The starting design was a 65-residue minibinder with a strand near its N-terminus and a helix toward its C-terminus. It had no reliably predicted way of sitting on its target, a FAS1-like dehydratase domain-containing protein from Chloroflexota.

Target sequence: MSSGEIITTEMKSFIGLETKPKTYLVEKHSVERFAEAIEDENPLYLDKKYANRIKGGLITPPTYVRLFKANKLEKKFPEPFSNLVDGGSSYSFYKNIYVGDEITVISKLKDLFLKTGTMGEMLFKVTLISYVNQKKELVSTQEIVTITYGKGEKTFLG

Starting binder sequence: MDEVYITVTVLRIDKHGEEKEKTKVLTFPAPEGSDPTPEQLAKADPATNRFIAELEAQLEAEDAQ

Predicted complex (target, then binder):
Amino acid sequence: MSSGEIITTEMKSFIGLETKPKTYLVEKHSVERFAEAIEDENPLYLDKKYANRIKGGLITPPTYVRLFKANKLEKKFPEPFSNLVDGGSSYSFYKNIYVGDEITVISKLKDLFLKTGTMGEMLFKVTLISYVNQKKELVSTQEIVTITYGKGEKTFLG
Amino acid sequence: MDEVYITVTVLRIDKHGEEKEKTKVLTFPAPEGSDPTPEQLAKADPATNRFIAELEAQLEAEDAQ
């Protein structure tokens, strides 16, 4: 018979741990392929003369940041539940990302908490991803909420 | 959870050194226990990027006054 504690001390020890920084070069062809894949014809991403006049250079579509994958922590988070749903994302954009920029990505677990709903106990995980350019300027952040629940939870609590 | 959301905040510093921000929430259907489909994601990115461009234009127009 095991403890009914859902958020364990081990799980809490992950809060605040940062991944090793990972750096990406923003390449013109990669931006073009991304814009094409999402069918976005904005000349700020594709037309150098136009982009130079308006923004001082070609920029990425803001959601291009999805391609900047953070490293994973060496320690594995001890997941208590088996079902996972996306709880949403919050993007903040502070500065444009330009072709030729070097973007460094760090991720950390910001928070853990429980909510009780019609599906029983739900674990909310809040992850913060930070994007910093070669000038050490924070250009964007993403906050991701993931929610887990169900199977794997012990129904017999002590 | 039958919906997922993307909250987008654009923050800029105006000519007086003050922070200005605008926020919008985009939501999508997401049947319980599933991730958004590739089709839903393909629609979400352009809408998100267009919204951000509109917010930036609004902030720039406010600065030009």
């Amino acid at each position: 018979m095991s403890s009914g504690e859902i958020i364990t001390t081990e799980m809490k020890s992950f809060i605040g741990l940062e991944t090793k920084p990972k750096t990406y070069l923003v390449e013109k062809h990669s931006v073009e392929r991304f814009a094409e894949a999402i069918e976005d014809e904005n000349p700020l991403y594709l037309d150098k003369k136009y982009a130079n006049r308006i923004k001082g250079g070609l920029i990425t579509p803001p959601t291009y940041v999805r391609l900047f994958k953070a490293n994973k922590l060496e320690k594995k988070f001890p997941e208590p539940f088996s079902n996972l749903v996306d709880g949403g994302s919050s993007y903040s954009f502070y500065k444009n990302i330009y072709v030729g920029d070097e973007i460094t990505v760090i991720s950390k677990l910001k928070d853990l908490f429980l909510k009780t709903g019609t599906m029983g106990e739900m674990l909310f995980k809040v992850t913060l991803i930070s994007y910093v350019n070669q000038k050490k300027e924070l250009v964007s952040t993403q906050e991701i909420v993931t929610i887990t629940y169900g199977k794997g939870e012990k129904t017999f609590l002590g | 959870m039958d919906e997922v959301y993307i909250t987008v905040t654009v923050l800029r510093i105006d000519k007086h050194g003050e922070e200005k921000e605008k926020t919008k929430v985009l939501t999508f259907p997401a049947p319980e226990g599933s991730d958004p489909t590739p089709e839903q994601l393909a629609k979400a990115d352009p809408a998100t990027n267009r919204f951000i461009a509109e917010l930036e234009a609004q902030l720039e127009a406010e600065d030009a006054q």

All structures, and all verdicts on whether an edit helped, hurt or left binding alone, were computed rather than measured. Each mutant was made from the running best and compared with it. Edited residues always belong to the binder.

## Mutant 1: Thr7 and Pro36

Valine in place of Thr7, together with lysine in place of Pro36, ranked worse than the start. One edit removed a hydroxyl from the strand, and the other traded a rigid loop residue for a flexible, charged one. Neither design had a trustworthy placement, so contacts could not explain the drop.

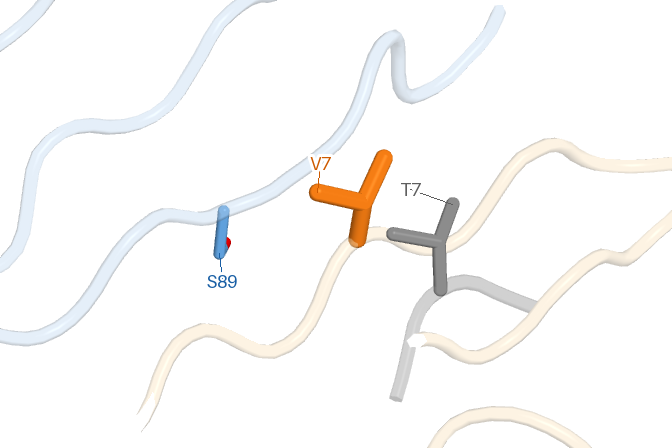
Valine in place of Thr7 near target Ser89, with the old binder laid onto the new pose; old side chains are gray, new ones orange and target residues blue. Throughout, dashed lines are the polar contacts of just the one model drawn; the text goes by what most predictions agree on, which may be fewer bonds.

## Mutant 2: Glu3

Aspartate in place of Glu3 left computed binding about the same. This strand edit kept the negative charge on a shorter side chain, and the binder's position remained uncertain.

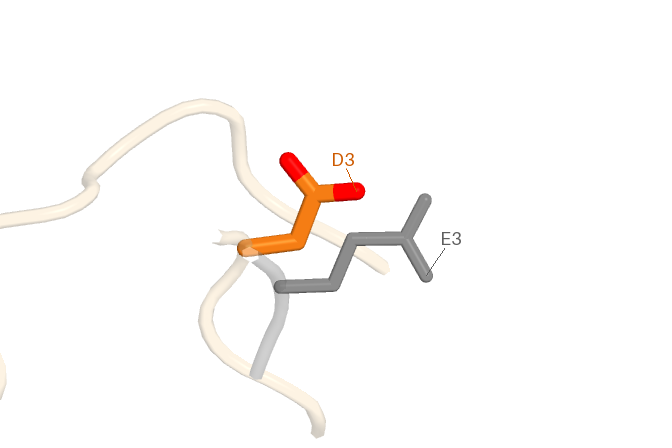
Aspartate in place of Glu3, with no target residue near enough to draw.

## Mutant 3: Glu32

With leucine in place of Glu32, the design ranked level with the start. Swapping a loop charge for a hydrophobic group did not settle the binder onto the target.

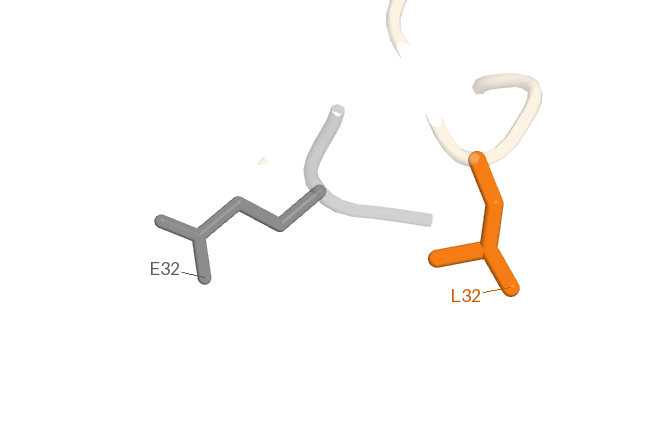
Leucine in place of Glu32, with the old binder overlaid on the new pose and no target residue in range.

## Mutant 4: Arg12 and Glu60

Leucine in place of Arg12 and alanine in place of Glu60 made no appreciable difference to predicted binding. The strand lost a positive charge and the helix a negative one, still without a dependable pose.

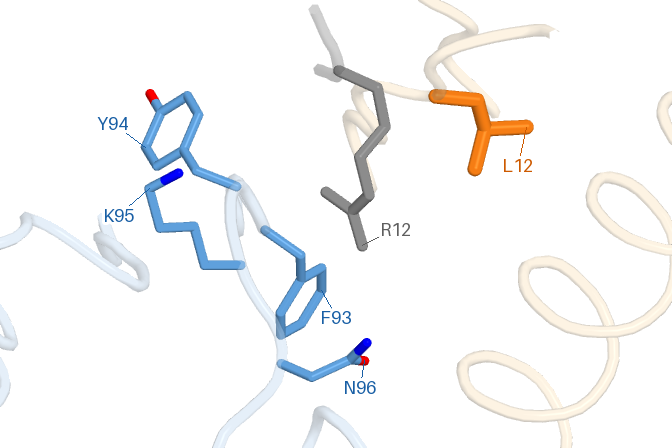
Leucine in place of Arg12, beside target Phe93, Tyr94, Lys95 and Asn96.

## Mutant 5: Tyr5

The ranking held steady with phenylalanine in place of Tyr5. This strand position kept its aromatic ring and lost only the hydroxyl, and the binder's placement stayed unresolved.

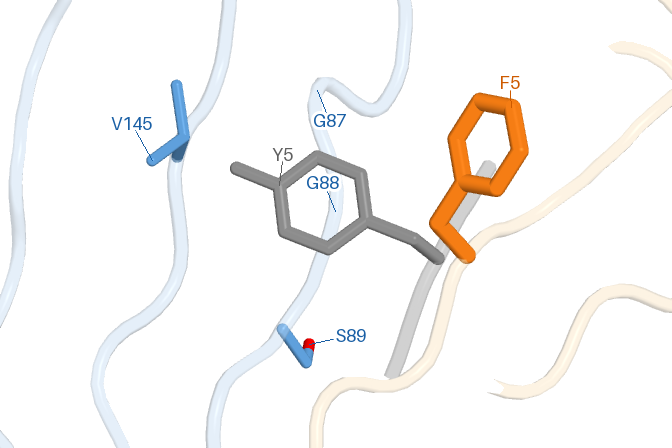
Phenylalanine in place of Tyr5, near target Gly87, Gly88, Ser89 and Val145.

## Mutant 6: Thr7 and Thr9

Asparagine in place of Thr7 plus tyrosine in place of Thr9 was predicted to impair binding. Threonine's branched side chain suits strands, so these edits may have made the strand less stable. No reliable contacts were available to support that, and neither edit was tested alone.

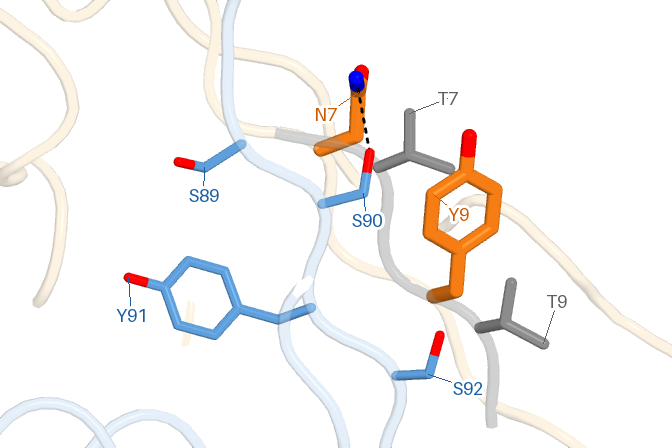
Asparagine in place of Thr7 and tyrosine in place of Thr9, alongside target Ser89, Ser90, Tyr91 and Ser92.

## Mutant 7: Arg12

With glutamate in place of Arg12, computed binding went down. Since leucine had been tolerated here in mutant 4, adding a negative charge may have mattered more than losing arginine, though the poses were too uncertain to show why. The start remained the running best.

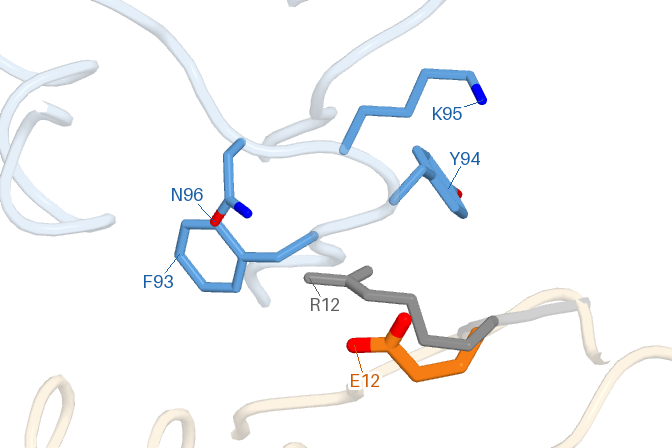
Glutamate in place of Arg12, beside target Phe93, Tyr94, Lys95 and Asn96.

## Mutant 8: Leu11 and Pro46

Valine in place of Leu11, combined with leucine in place of Pro46, ranked far better. The previously unsettled binder now had a defined position. In the strand, Val11 formed a backbone-to-backbone hydrogen bond with target Phe93 and rested against target Tyr94. In the helix, Leu46 lay against target Asp40.

Valine favors strands, while leucine supplies the backbone NH that proline lacks and generally suits a helix better. The pair may therefore have steadied both binding elements, although their separate contributions were unknown. Both edits were carried forward in the new running best.

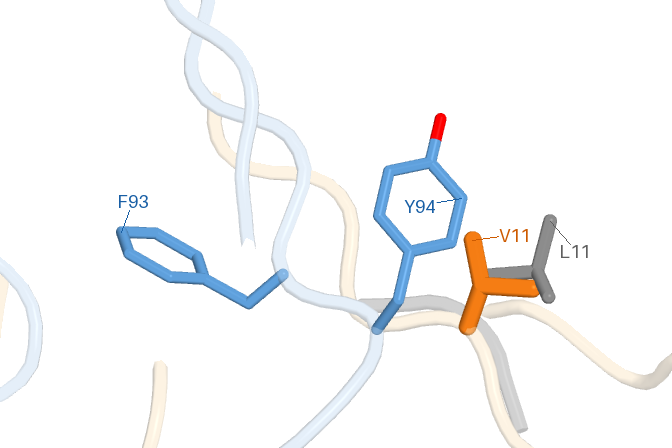
Valine in place of Leu11, with target Phe93 and Tyr94.

## Mutant 9: Ser34

Glycine in place of Ser34 ranked about even with the new running best. The loop serine had only grazed target Leu84, and glycine made no lasting contact, so there was apparently little to lose.

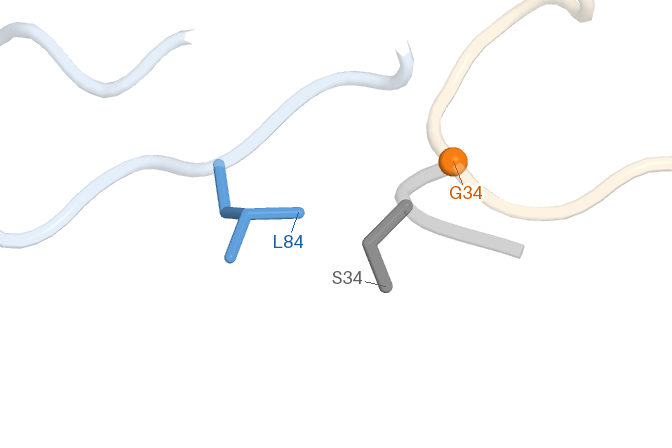
Glycine in place of Ser34, near target Leu84.

## Mutant 10: Asn49

Tyrosine in place of Asn49 left predicted binding essentially unchanged. From the helix, asparagine had nestled against target Pro61, Pro62 and Thr63, hydrogen bonding to both the backbone and side chain of Thr63. Tyrosine instead leaned on target Leu44. That hydrophobic contact may have offset the lost interactions, but the edit was not kept.

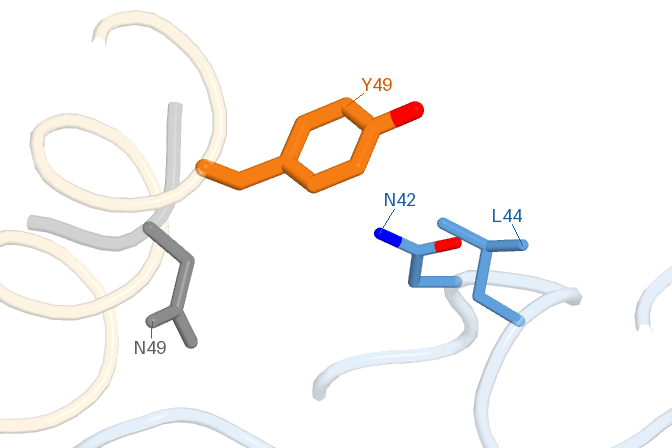
Tyrosine in place of Asn49 near target Asn42 and Leu44, with the old binder overlaid on the new pose.

## Mutant 11: Ser34

Tyrosine in place of Ser34 ranked no better or worse. Where serine had just brushed target Leu84, the larger ring lay across target Leu84, Val85 and Asp86. The added contact brought no predicted benefit, perhaps because holding a loop against the target carries its own cost.

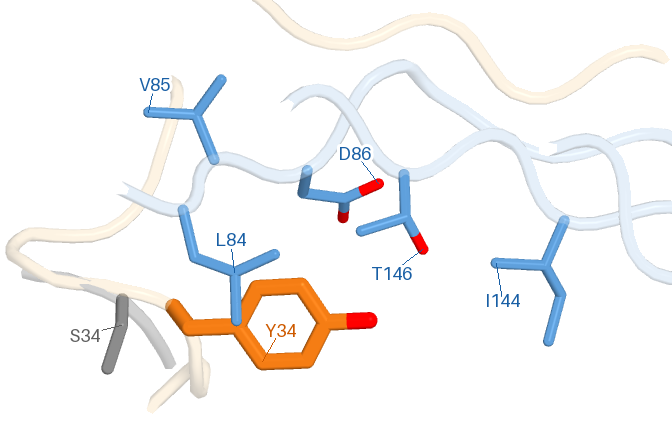
Tyrosine in place of Ser34, with target Leu84, Val85, Asp86, Ile144 and Thr146.

## Mutant 12: Glu56

Tryptophan in place of Glu56 was predicted to diminish binding. The helix gave up a salt bridge to target Lys55 in exchange for contact with target Tyr94. Elsewhere, binder Arg12 lost its hydrogen bonds to the backbone of target Phe93 and Tyr94. The bulky ring probably cost more in polar interactions than it returned in packing.

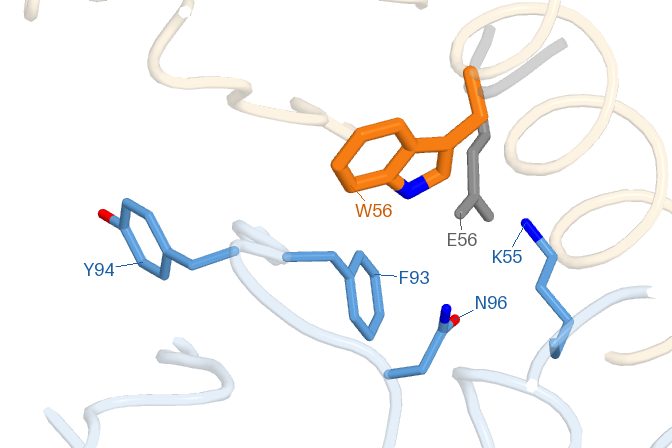
Tryptophan in place of Glu56, among target Lys55, Phe93, Tyr94 and Asn96.

## Mutant 13: Ile52

With alanine in place of Ile52, computed binding went up. Alanine touched the same target residues as isoleucine, Pro62 and Phe93, while binder Thr48 gained contact with target Tyr91. A smaller side chain may have let the helix sit more snugly, and alanine's preference for helices could also have helped. The edit joined Val11 and Leu46 in the running best.

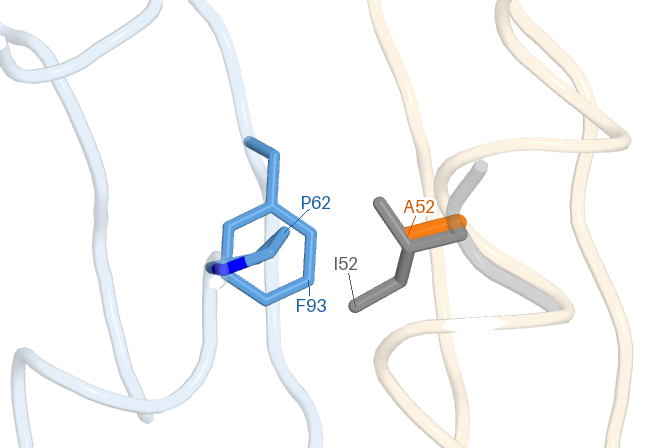
Alanine in place of Ile52, with target Pro62 and Phe93.

## Mutant 14: Asn49 and Glu56

The mutant with aspartate in place of both Asn49 and Glu56 ranked worse. Asp56 preserved the salt bridge to target Lys55. Asp49 still touched target Pro62, but hydrogen bonded to target Asn42 and Tyr45 instead of Thr63.

The pose also shifted. Binder Ala42 and Asp45 left target Ile38, and Asp45 lost its salt bridge to target Arg66. In their stead, binder Asp35 paired with that arginine, binder Pro36 lay against it, and binder Pro38 met target Ile38. Since tyrosine had been tolerated at position 49, the new charge and altered seating were likelier causes than the lost Thr63 bonds alone, though the shorter Asp56 could have contributed.

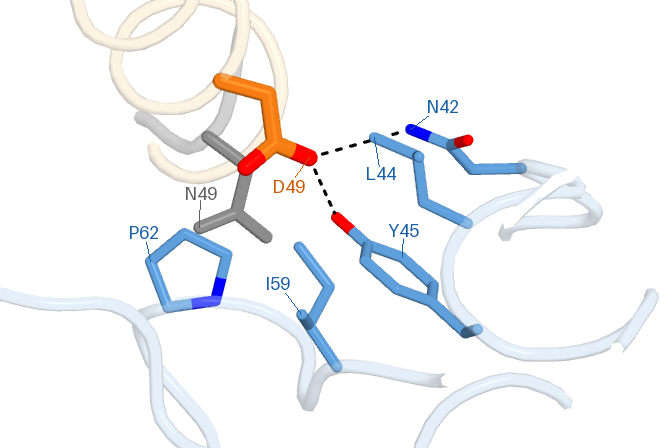
Aspartate in place of Asn49 near target Asn42, Leu44, Tyr45, Ile59 and Pro62, with the old binder overlaid on the new pose.

## Mutant 15: Tyr5

Threonine in place of Tyr5 preserved computed binding. Both residues hydrogen bonded through their backbone to the backbone of target Ser89, an interaction that needs no aromatic ring.

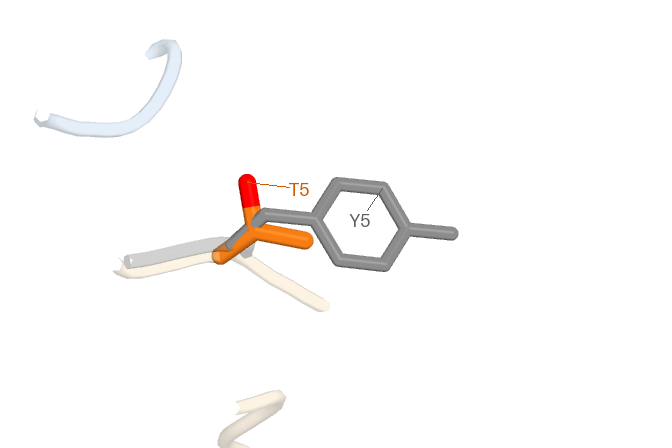
Threonine in place of Tyr5, with no target residue close enough to show.

## Mutant 16: Val8 and Arg12

Together, serine in place of Val8 and glutamine in place of Arg12 were predicted to impair binding. Valine had pressed against target Phe93, whereas serine only skimmed target Tyr91 and Phe93. Arginine had hydrogen bonded to the backbone of target Phe93 and Tyr94, whereas the shorter glutamine found no stable partner. Either the lost hydrophobic contact or the lost hydrogen bonds could have accounted for the decline.

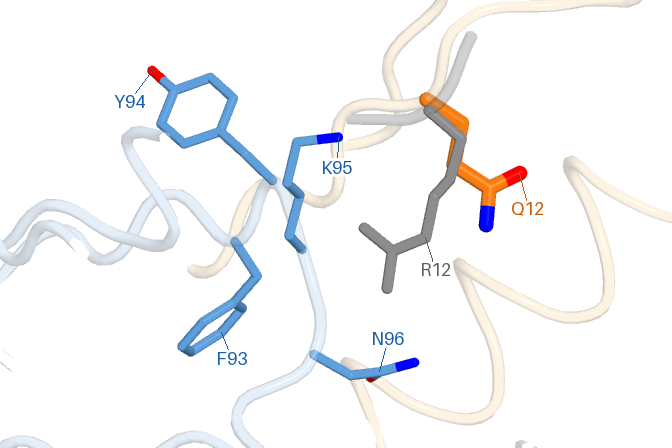
Glutamine in place of Arg12, beside target Phe93, Tyr94, Lys95 and Asn96.

## Mutant 17: Ser34

Glycine in place of Ser34, this time in the design carrying Ala52, again left the ranking about where it was. Neither serine nor glycine stayed in contact with the target, consistent with a loop position outside the main interface.

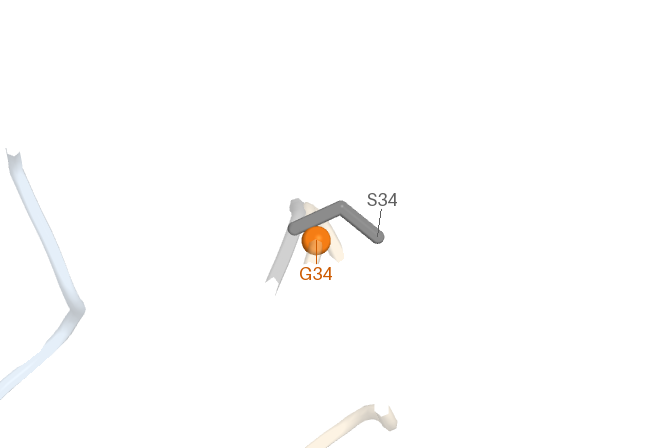
Glycine in place of Ser34, with no target residue within drawing distance.

## Mutant 18: Val11 and Glu60

Alanine in place of Val11 and leucine in place of Glu60 had little net effect on predicted binding. Ala11 retained the backbone hydrogen bond with target Phe93 and the contact with target Tyr94. Leu60 gave up glutamate's salt bridge to target Lys55 and made no steady contact, while binder Thr48 picked up target Phe93. That bridge seemed dispensable in this combination, possibly because binder Glu56 could still pair with the same lysine. Neither edit was kept.

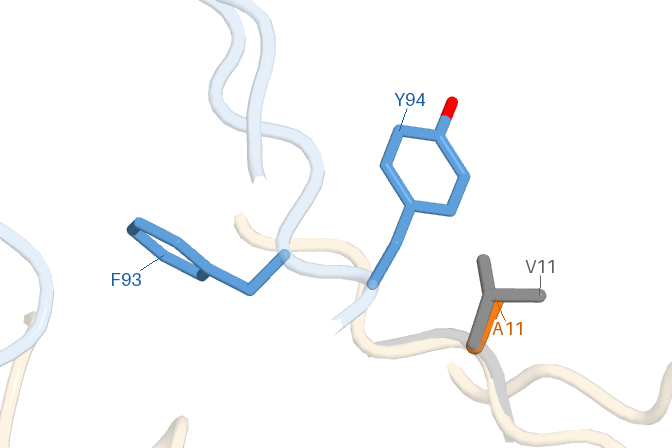
Alanine in place of Val11, next to target Phe93 and Tyr94.

## The final design and the target's preferences

The overall best was mutant 13, carrying valine in place of Leu11, leucine in place of Pro46 and alanine in place of Ile52. It ranked far better than the start, and its interface was predicted with confidence.

Final binder sequence: MDEVYITVTVVRIDKHGEEKEKTKVLTFPAPEGSDPTPEQLAKADLATNRFAAELEAQLEAEDAQ

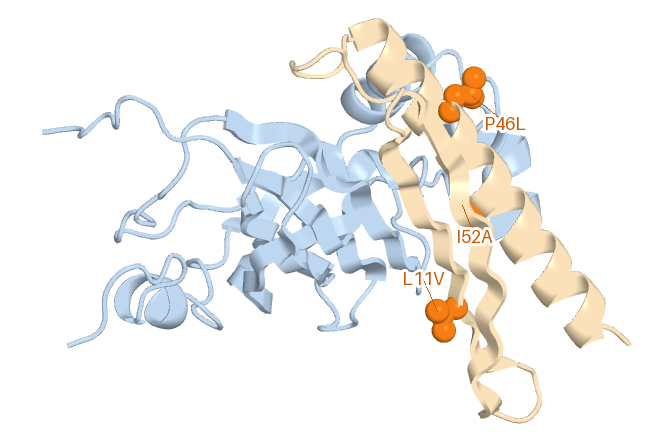
The whole final complex, with the target pale blue, the binder pale orange and side chains that differ from the start shown as orange spheres.

The predictions favored a binder strand paired with the target's strand, with binder positions 5, 7, 9 and 11 making backbone hydrogen bonds along target Ser89, Tyr91 and Phe93. Position 5 accepted tyrosine or threonine, and position 11 valine or alanine. The binder's hydrophobic Val8 against target Phe93 and its long Arg12 reaching the target backbone were best retained, although the evidence came from changing them together.

Beside that strand, the predictions favored a helix with leucine rather than proline at 46, judged jointly with Val11, and a small alanine at 52 facing target Pro62 and Phe93. Acidic side chains at binder positions 45 and 56 complemented target Arg66 and Lys55, respectively. Uncharged asparagine or tyrosine suited position 49, while Glu60 and loop position 34 appeared less demanding.

The predictions argued against the bulkier isoleucine at 52, tryptophan at 56 and, in the starting design, glutamate at 12. They also disfavored aspartates at 49 and 56 together, and both double mutants that replaced Thr7.